Substitutions in a minibinder against a Pucciniales glutaredoxin-like protein

The binder covered a surface of loops and short helical stretches on its target, a glutaredoxin-like protein from Pucciniales. This surface combined several arginines with an aspartate, a few aromatic rings and a small nonpolar patch. The structures and binding effects described here, however plausible, were only predicted and never measured.

Target sequence: MSLGSTKAILINNLRPNLTLFTAPHCTLCNVFRTELLKLKDSSTYPYNQFQLSYYNIRDSSLEDHKLYRRAYQYDIPVLHLDGKELMRHRLDIKLLTQRLREWHQLAAKDTLGQSLYDSE

Starting binder, 90 residues: NNYNDDESELKYELRELMYYILEKTQEIMRIIMRKLRKYLIKKVRKLLGLDDEEDEEIDDLIDDELDKVWMAFLKKQSKIKKRFEKLIKQ

Here is the predicted structure of the unmutated complex.
Amino acid sequence: MSLGSTKAILINNLRPNLTLFTAPHCTLCNVFRTELLKLKDSSTYPYNQFQLSYYNIRDSSLEDHKLYRRAYQYDIPVLHLDGKELMRHRLDIKLLTQRLREWHQLAAKDTLGQSLYDSE
Amino acid sequence: NNYNDDESELKYELRELMYYILEKTQEIMRIIMRKLRKYLIKKVRKLLGLDDEEDEEIDDLIDDELDKVWMAFLKKQSKIKKRFEKLIKQ
Repeated sequence: MSLGSTKAILINNLRPNLTLFTAPHCTLCNVFRTELLKLKDSSTYPYNQFQLSYYNIRDSSLEDHKLYRRAYQYDIPVLHLDGKELMRHRLDIKLLTQRLREWHQLAAKDTLGQSLYDSE
Repeated sequence: NNYNDDESELKYELRELMYYILEKTQEIMRIIMRKLRKYLIKKVRKLLGLDDEEDEEIDDLIDDELDKVWMAFLKKQSKIKKRFEKLIKQ
């Protein structure tokens, strides 16, 4: 629990990282993705401040694809925020906007705490 | 002249209904697939005399076969969605 550990964690997460777990021919995944991109394109801070990556659970070249296929094969789309599952099946815009707001609030508090620490 | 607004609202409502149907159909299929998986794994392991933890390869083989069924289902949903969008554009 050192101050250096806290700095390293927060510096490495400069933006919320969303991962959408998908598969080929998944119509609900396409709807989910389209709504996410609409939110990013039409939004103001903080709603446009996320990175979005995709994980194809059918891609056997991906690390741990069998683990995620077994976990999610009948439940796609699944959305993770910073590696933790947030929601399944349908985009809950209220939950996502709440979590993005909270994420940025915590990032702002850490920046303030970092400034106070550095000024000592 | 509000006919453009009415047509756009109708298209929006039709798409929302299609999304609802796709979602509910997929929800039902999930339940069926999970029950089928549980039954097949249990039956095959019993027939082969395997313990629950001894041979994940059997579970993987069953998952591979059921995945073919699931992918066929998703592919049919995708084709239906595409036909629906094409009809709405006309």

The binder used two helices. On the first, Tyr19, Glu23 and Gln26 lay near the target's Leu28 and Val31, while Arg30, Met33 and Arg34 faced its Tyr74 and Asp75. On the second, Asp60, Asp63, Asp64 and Asp67 paired with the target's Arg58, Lys66, Arg69 and Arg70, and later residues covered its His25. Each mutant was made from the best binder so far, the parent, and compared with it.

Mutant 1. Ile88→Leu changed a second-helix residue that had no lasting contact with the target. The mutant came out level in the prediction and was not kept. Leucine also stayed clear of the interface, and a salt bridge that appeared between binder Glu56 and target Arg70 brought no evident benefit.

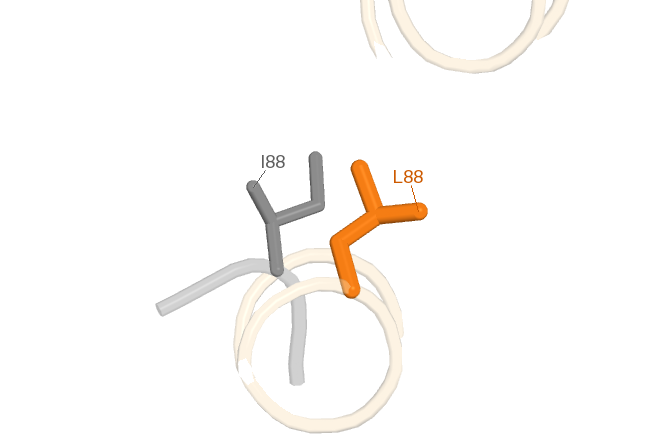
Ile88→Leu, with no target residue near enough to draw; close-ups show the old side chain in gray, the new one in orange and target residues in blue. Only one of the repeated predictions is pictured each time, with dashes for its possible hydrogen bonds; the text follows the consensus of the predictions, so the two can differ.

Mutant 2. Arg34→Tyr + Lys75→Arg altered both helices. Arg34 had formed a salt bridge with target Asp75 while lying near the like-charged target Arg88, and Lys75 had rested on target His25. The pair was favored by the calculation and became the parent. Tyr34 lay against the target's Tyr74 and Asp75 and hydrogen-bonded to the latter, while Arg75 stayed on His25. Binder Asp67 also gained a hydrogen bond to target Gln73. Tyrosine plausibly added packing and relieved repulsion, though neither substitution was tested alone.

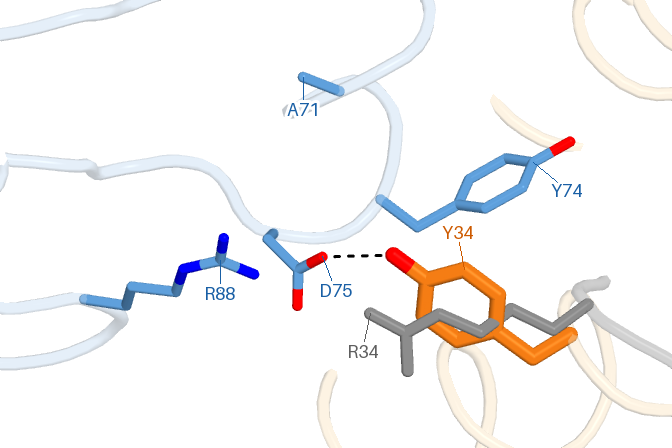
Arg34→Tyr with target Ala71, Tyr74, Asp75 and Arg88.

Mutant 3. In Lys24→Arg + Arg30→Trp + Tyr34→Gln + Asp67→Gly, only Lys24 had been outside the interface. Arg30 had bonded to the target's Tyr74 backbone, Asp75 and His89; Tyr34 had covered its Tyr74 and Asp75; and Asp67 had engaged its Arg58, Arg69 and Gln73. The mutant fell far behind in the prediction. It could not be placed reliably on the target, so its contacts were unknown. Removing polar anchors from both helices was a likely cause, and glycine may also have weakened the second helix.

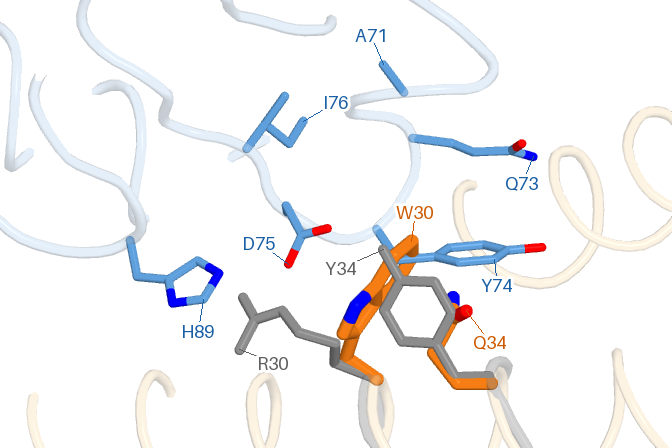
Arg30→Trp and Tyr34→Gln, laid onto the parent's position, with target Tyr74, Asp75 and His89.

Mutant 4. Leu22→Phe + Asp60→Ser + Met71→Lys + Leu74→His came next. On the target, Leu22 had grazed Thr27 and Leu28, Asp60 had paired with Arg70, Met71 had leaned on Arg58, and Leu74 had covered His25. The set was predicted to diminish binding greatly. Phe22, Ser60 and His74 held no persistent contacts, and Lys71 brought a positive charge close to target Arg58. Repulsion, a lost salt bridge and lost packing could all have contributed.

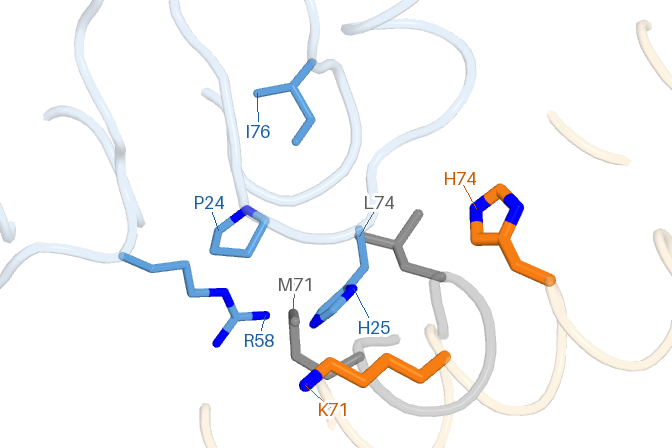
Met71→Lys and Leu74→His with target Pro24, His25, Arg58 and Ile76.

Mutant 5. Met33→Phe + Asp67→Arg + Leu74→Phe + Ser78→Thr replaced Met33 against target Tyr74, Asp67 between target Arg58 and Arg69, and Leu74 and Ser78 over target His25. The calculation disfavored it. The binder docked differently: Phe33 still met target Tyr74, but Arg67 moved to target Ile76, Phe74 moved to target His89, and Thr78 lost touch. Reversing a charge between two arginines may have driven the rearrangement, although the bulkier substitutions could have too.

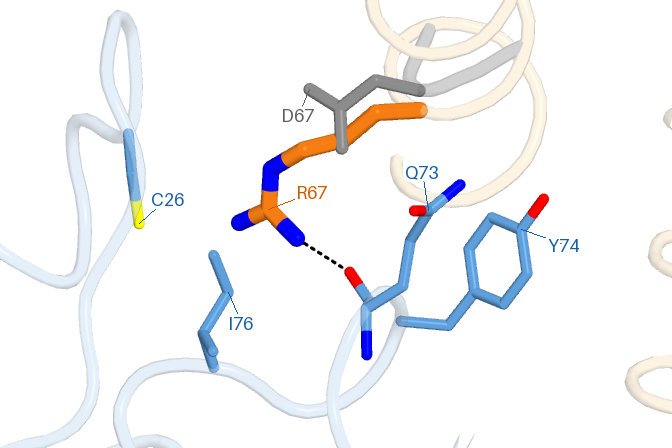
Asp67→Arg, with the parent laid onto the new arrangement, beside target Cys26, Gln73, Tyr74 and Ile76.

Mutant 6. Met71→Tyr + Arg75→Tyr put rings where the second helix had met target Arg58 and His25. This mutant came out behind in the prediction. The binder shifted, with Tyr71 only brushing the target's Ala23–Cys26 loop and Ile76, and Tyr75 disengaged. Binder Tyr34 and Arg37 gained hydrogen bonds, but Tyr19 and Gln26 lost their hold on the target. The rings apparently did not suit the original docking geometry.

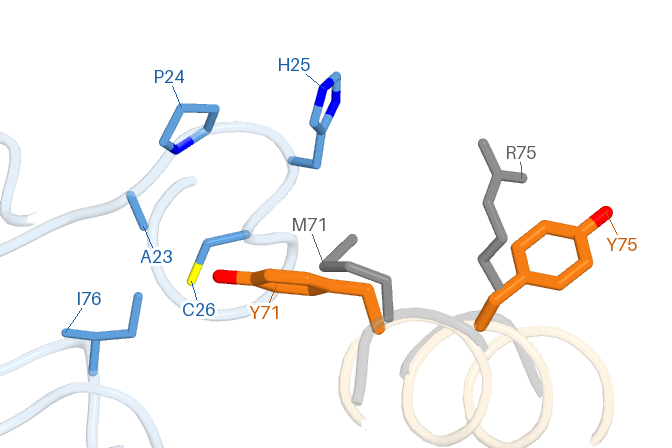
Met71→Tyr and Arg75→Tyr, with the parent laid onto the new arrangement, beside target Pro24, His25 and Ile76.

Mutant 7. Tyr34→Asn + Asp60→Ile exchanged the ring on target Tyr74 and Asp75 and an acid paired with target Arg70. Together they were predicted to diminish binding. Asn34 only skimmed Tyr74, and Ile60 found no regular partner. Asparagine was probably too short to stand in for tyrosine, and isoleucine could not form a salt bridge; their shares of the loss were unresolved.

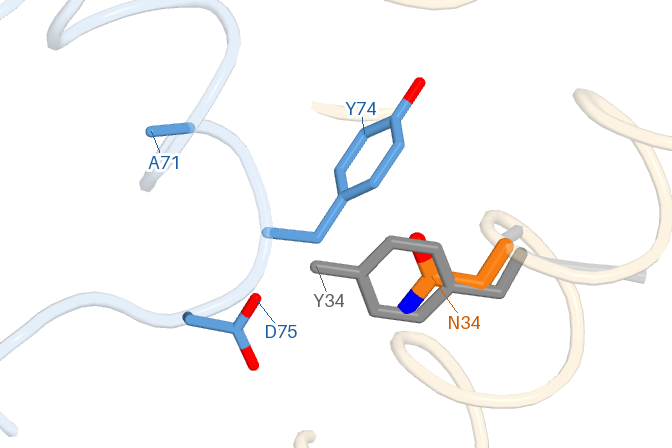
Tyr34→Asn with target Ala71, Tyr74 and Asp75.

Mutant 8. Arg30→Lys changed a first-helix residue that had paired with target Asp75, lain against target Tyr74 and His89, and hydrogen-bonded to His89 and the Tyr74 backbone. The substitution was disfavored by the calculation. Lys30 kept the salt bridge and some packing but lost those hydrogen bonds, and binder Tyr34 no longer pressed on Asp75. Charge alone thus seemed insufficient: arginine's flat guanidinium group can reach several partners at once in a way lysine's amine could not reproduce here.

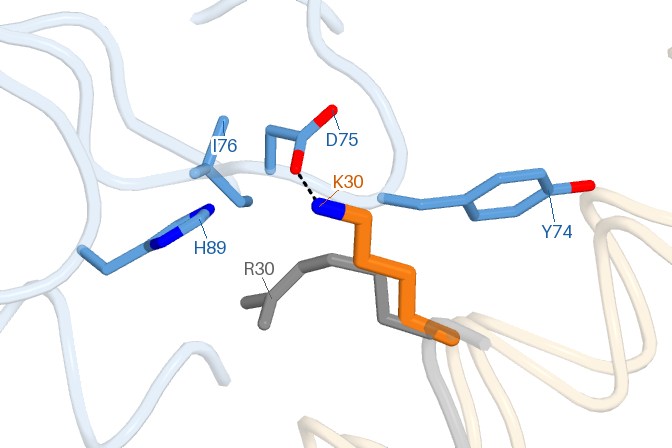
Arg30→Lys with target Tyr74, Asp75, Ile76 and His89.

Mutant 9. Met71→Asp replaced the second-helix methionine that had leaned on target Arg58. It was predicted to boost binding, and the mutant became the parent. Asp71 formed a salt bridge with that arginine. Binder Arg37 and Asp63 gained hydrogen bonds to target Gln73, while binder Trp70 lost its bond to the Gln73 backbone. Charge complementarity was the likely reason, consistent with the poorer showing of the mutants carrying lysine or tyrosine here.

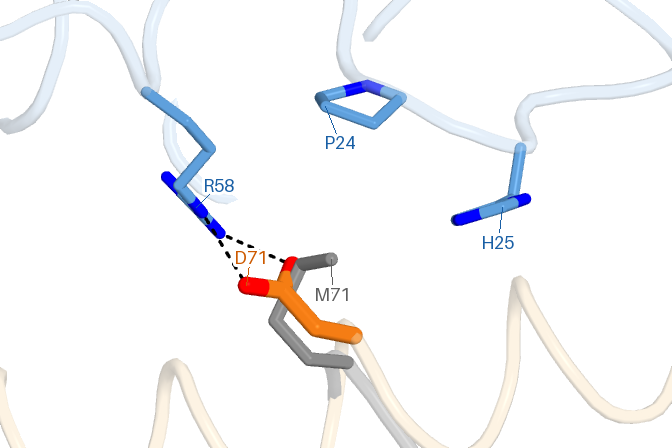
Met71→Asp with target Pro24, His25 and Arg58.

Mutant 10. Leu22→Trp + Arg37→Leu + Asp64→Gln + Asp67→Gln spanned both helices. On the target, Leu22 had grazed Thr27 and Leu28, Arg37 had bonded to Gln73 near the like-charged Arg70, Asp64 had paired with Arg69, and Asp67 had engaged Arg58, Arg69 and Gln73. The calculation strongly disfavored the combination. No trustworthy complex emerged. Neutralizing two acids opposite the target's arginines was a plausible cause, but the other substitutions could not be excluded.

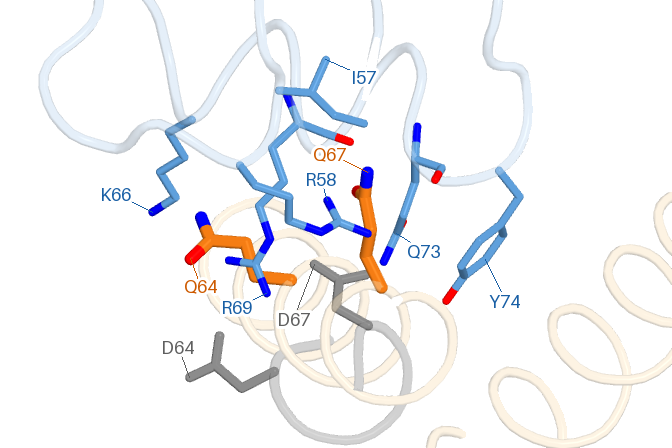
Asp64→Gln and Asp67→Gln, laid onto the parent's position, with target Arg58, Lys66, Arg69 and Gln73.

Mutant 11. Leu22→Asp + Trp70→Leu changed the leucine at the edge of target Thr27 and Leu28 and the tryptophan against target Tyr74. In the prediction, the pair came out far behind. Asp22 hydrogen-bonded to Thr27 and Leu70 still touched Tyr74, but binder Glu23 left target Leu28 and binder Asp67 lost its salt bridge to target Arg58. A charge beside a nonpolar patch, or the loss of a broad ring, may have unsettled the interface.

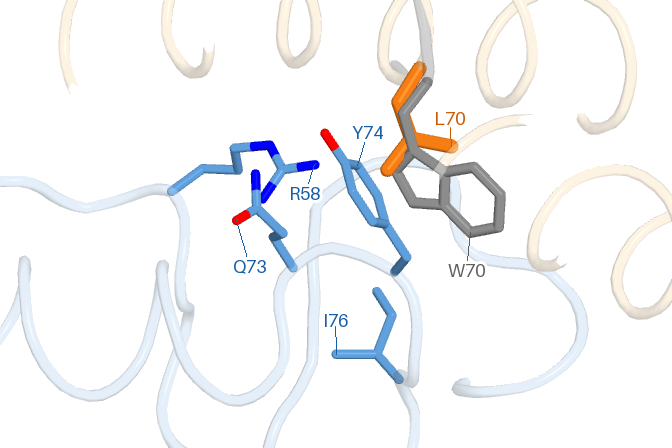
Trp70→Leu with target Arg58, Gln73, Tyr74 and Ile76.

Mutant 12. Leu22→Phe + Leu36→Lys + Glu56→Asp + Lys81→Ala combined two interface positions with two others. Leu22 had grazed target Thr27 and Leu28, Lys81 had rested on Thr27, and Leu36 and Glu56 had no lasting contacts. This mutant came out ahead in the prediction and became the parent. Phe22 settled against Thr27 and Leu28, Ala81 only skimmed Thr27, and Lys36 and Asp56 stayed clear. Binder Ser78 gained contact with target His25, while Gln26 lost a hydrogen bond to the target's Ile76 backbone. Fuller coverage by phenylalanine was a plausible contributor, but it was not isolated, and the same ring had found no partner in mutant 4.

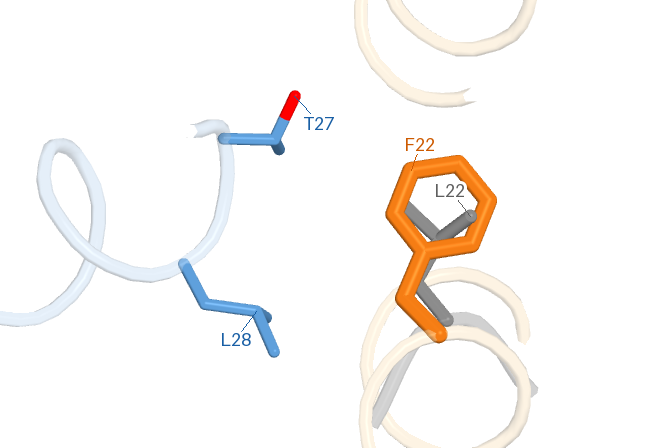
Leu22→Phe with target Thr27 and Leu28.

Mutant 13. Ser8→Leu affected an early first-helix position outside the interface. Predicted binding was essentially unchanged, and the parent stayed. Leucine did not reach the target either, so its added nonpolar surface presumably had nothing to cover.

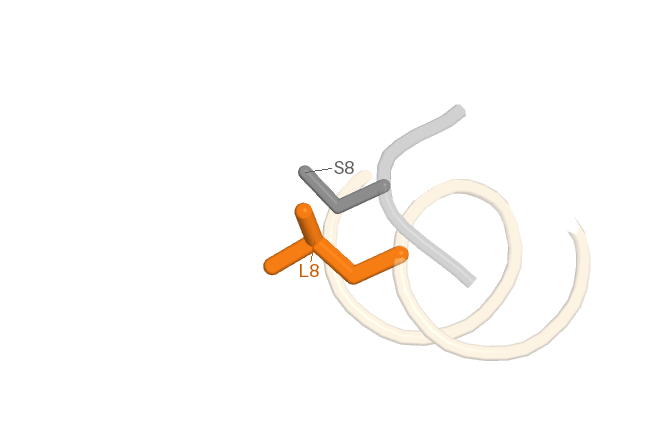
Ser8→Leu, with no target residue near enough to draw.

Mutant 14. Tyr39→Lys replaced a first-helix ring that had not engaged the target. The calculation was indifferent, and the substitution was not kept. Lys39 also made no regular contact, which probably explained why so large a chemical change mattered so little.

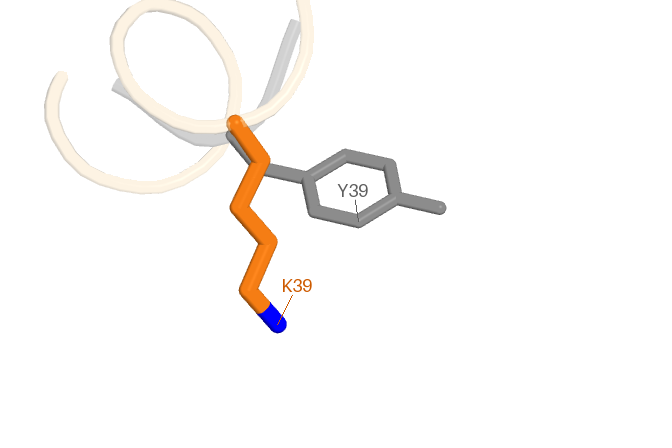
Tyr39→Lys, with no target residue close enough to show.

Mutant 15. Asp59→Glu + Ser78→Ala altered second-helix residues that had grazed target Arg70 and rested on target His25, respectively. The mutant tied with the parent in the prediction and was set aside. The longer Glu59 formed a salt bridge with Arg70, and Ala78 still met His25. That arginine already had acidic partners, so another may have added little, and the serine hydroxyl appeared dispensable.

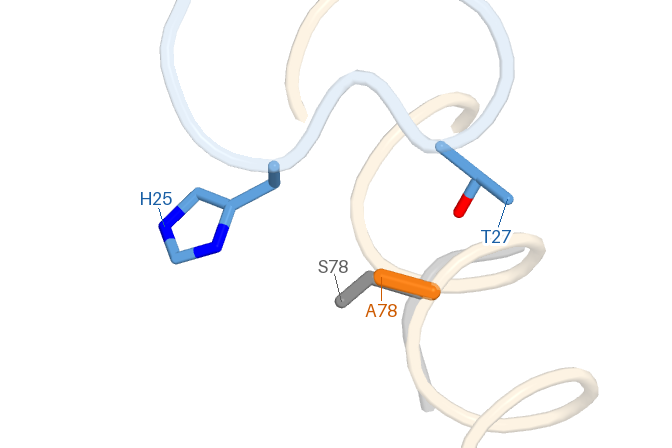
Ser78→Ala with target His25 and Thr27.

Mutant 16. Asp6→Glu lengthened an acid near the binder's N-terminus, away from the interface. No appreciable change in binding was predicted, and the parent was retained. Glu6 preserved the charge and likewise stayed out of contact.

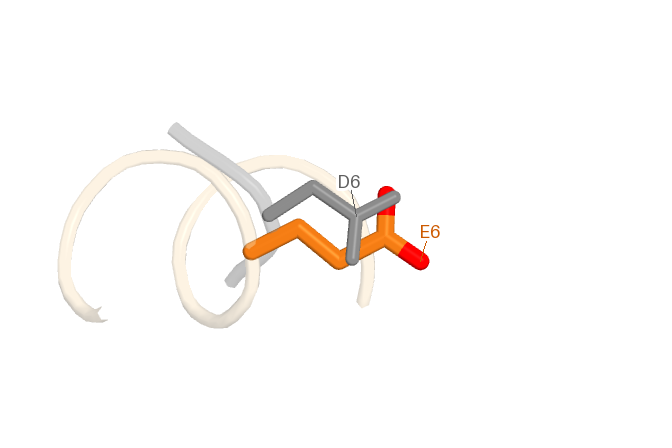
Asp6→Glu, with no target residue within drawing range.

Mutant 17. Tyr34→Val + Leu74→Val changed the residues covering the target's Tyr74 and Asp75 and its His25 and Cys26, respectively. The calculation disfavored the pair. Val34 scarcely reached Tyr74, Val74 kept only His25, and binder Arg30 lost its hydrogen bond to the Tyr74 backbone. Both valines were probably too short, and their branching also suits helices less well.

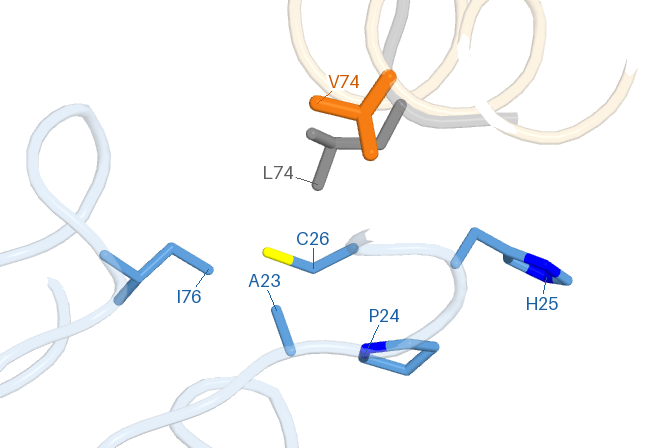
Leu74→Val with target Pro24, His25, Cys26 and Ile76.

Mutant 18. Phe22→Leu + Arg37→Met + Asp59→Glu + Leu74→Glu again involved both helices. On the target, Phe22 had covered Thr27 and Leu28, Arg37 had sat near Arg70, Asp59 had grazed Arg70, and Leu74 had covered His25 and Cys26. The set was predicted to diminish binding and was not kept. Leu22 only brushed Thr27, yet Met37 met target Tyr74, Glu59 paired with Arg70, and Glu74 kept leucine's contacts while pairing with target Arg58. These gains left the result only partly explained; losing the ring or partly burying a charge may have outweighed them.

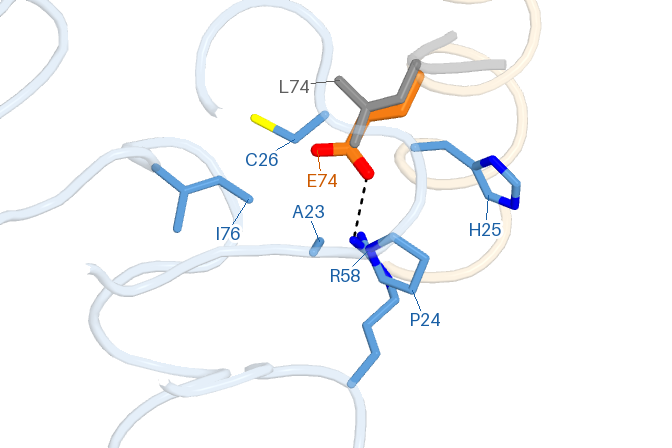
Leu74→Glu with target His25, Cys26, Arg58 and Ile76.

The best design was mutant 12, which carried Leu22→Phe + Arg34→Tyr + Leu36→Lys + Glu56→Asp + Met71→Asp + Lys75→Arg + Lys81→Ala. It came out far ahead of the starting binder in the prediction, with a confidently modelled interface.

Final binder: NNYNDDESELKYELRELMYYIFEKTQEIMRIIMYKKRKYLIKKVRKLLGLDDEEDDEIDDLIDDELDKVWDAFLRKQSKIAKRFEKLIKQ

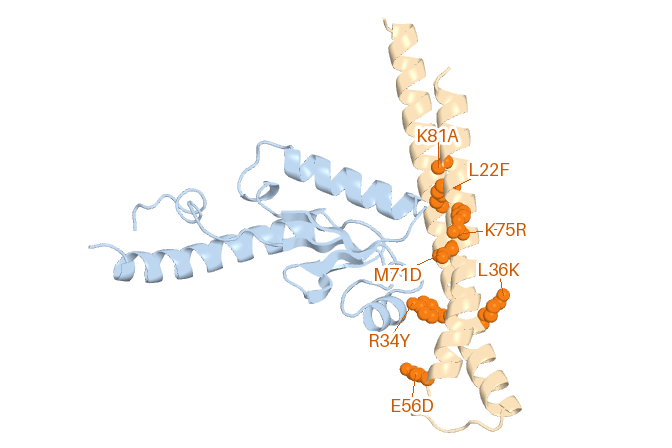
The final complex, with the target in pale blue, the binder in pale orange and side chains that differ from the start as orange spheres.

The predictions favored acids at binder positions 60, 63, 64, 67 and 71, facing the target's Arg58, Lys66, Arg69 and Arg70. Around the target's Tyr74 and Asp75, they favored arginine at 30 and tyrosine at 34, flanked by Met33 and Trp70. Binder Tyr19, Phe22, Glu23 and Gln26 covered the target's Thr27, Leu28 and Val31 patch, with Glu23 also pairing with target Arg90. Leucine at 74, beside Arg75 and a small residue at 78, suited the target's His25 loop.

The single substitutions gave the firmest guidance: arginine over lysine at 30, and aspartate over methionine at 71. Evidence from combinations argued more tentatively against positive charges at 67 or 71, neutralizing the acidic row, shortening 34 or 70, and replacing Leu74. Changes away from the interface, and extra salt bridges to the already paired target Arg70, offered no clear predicted gain.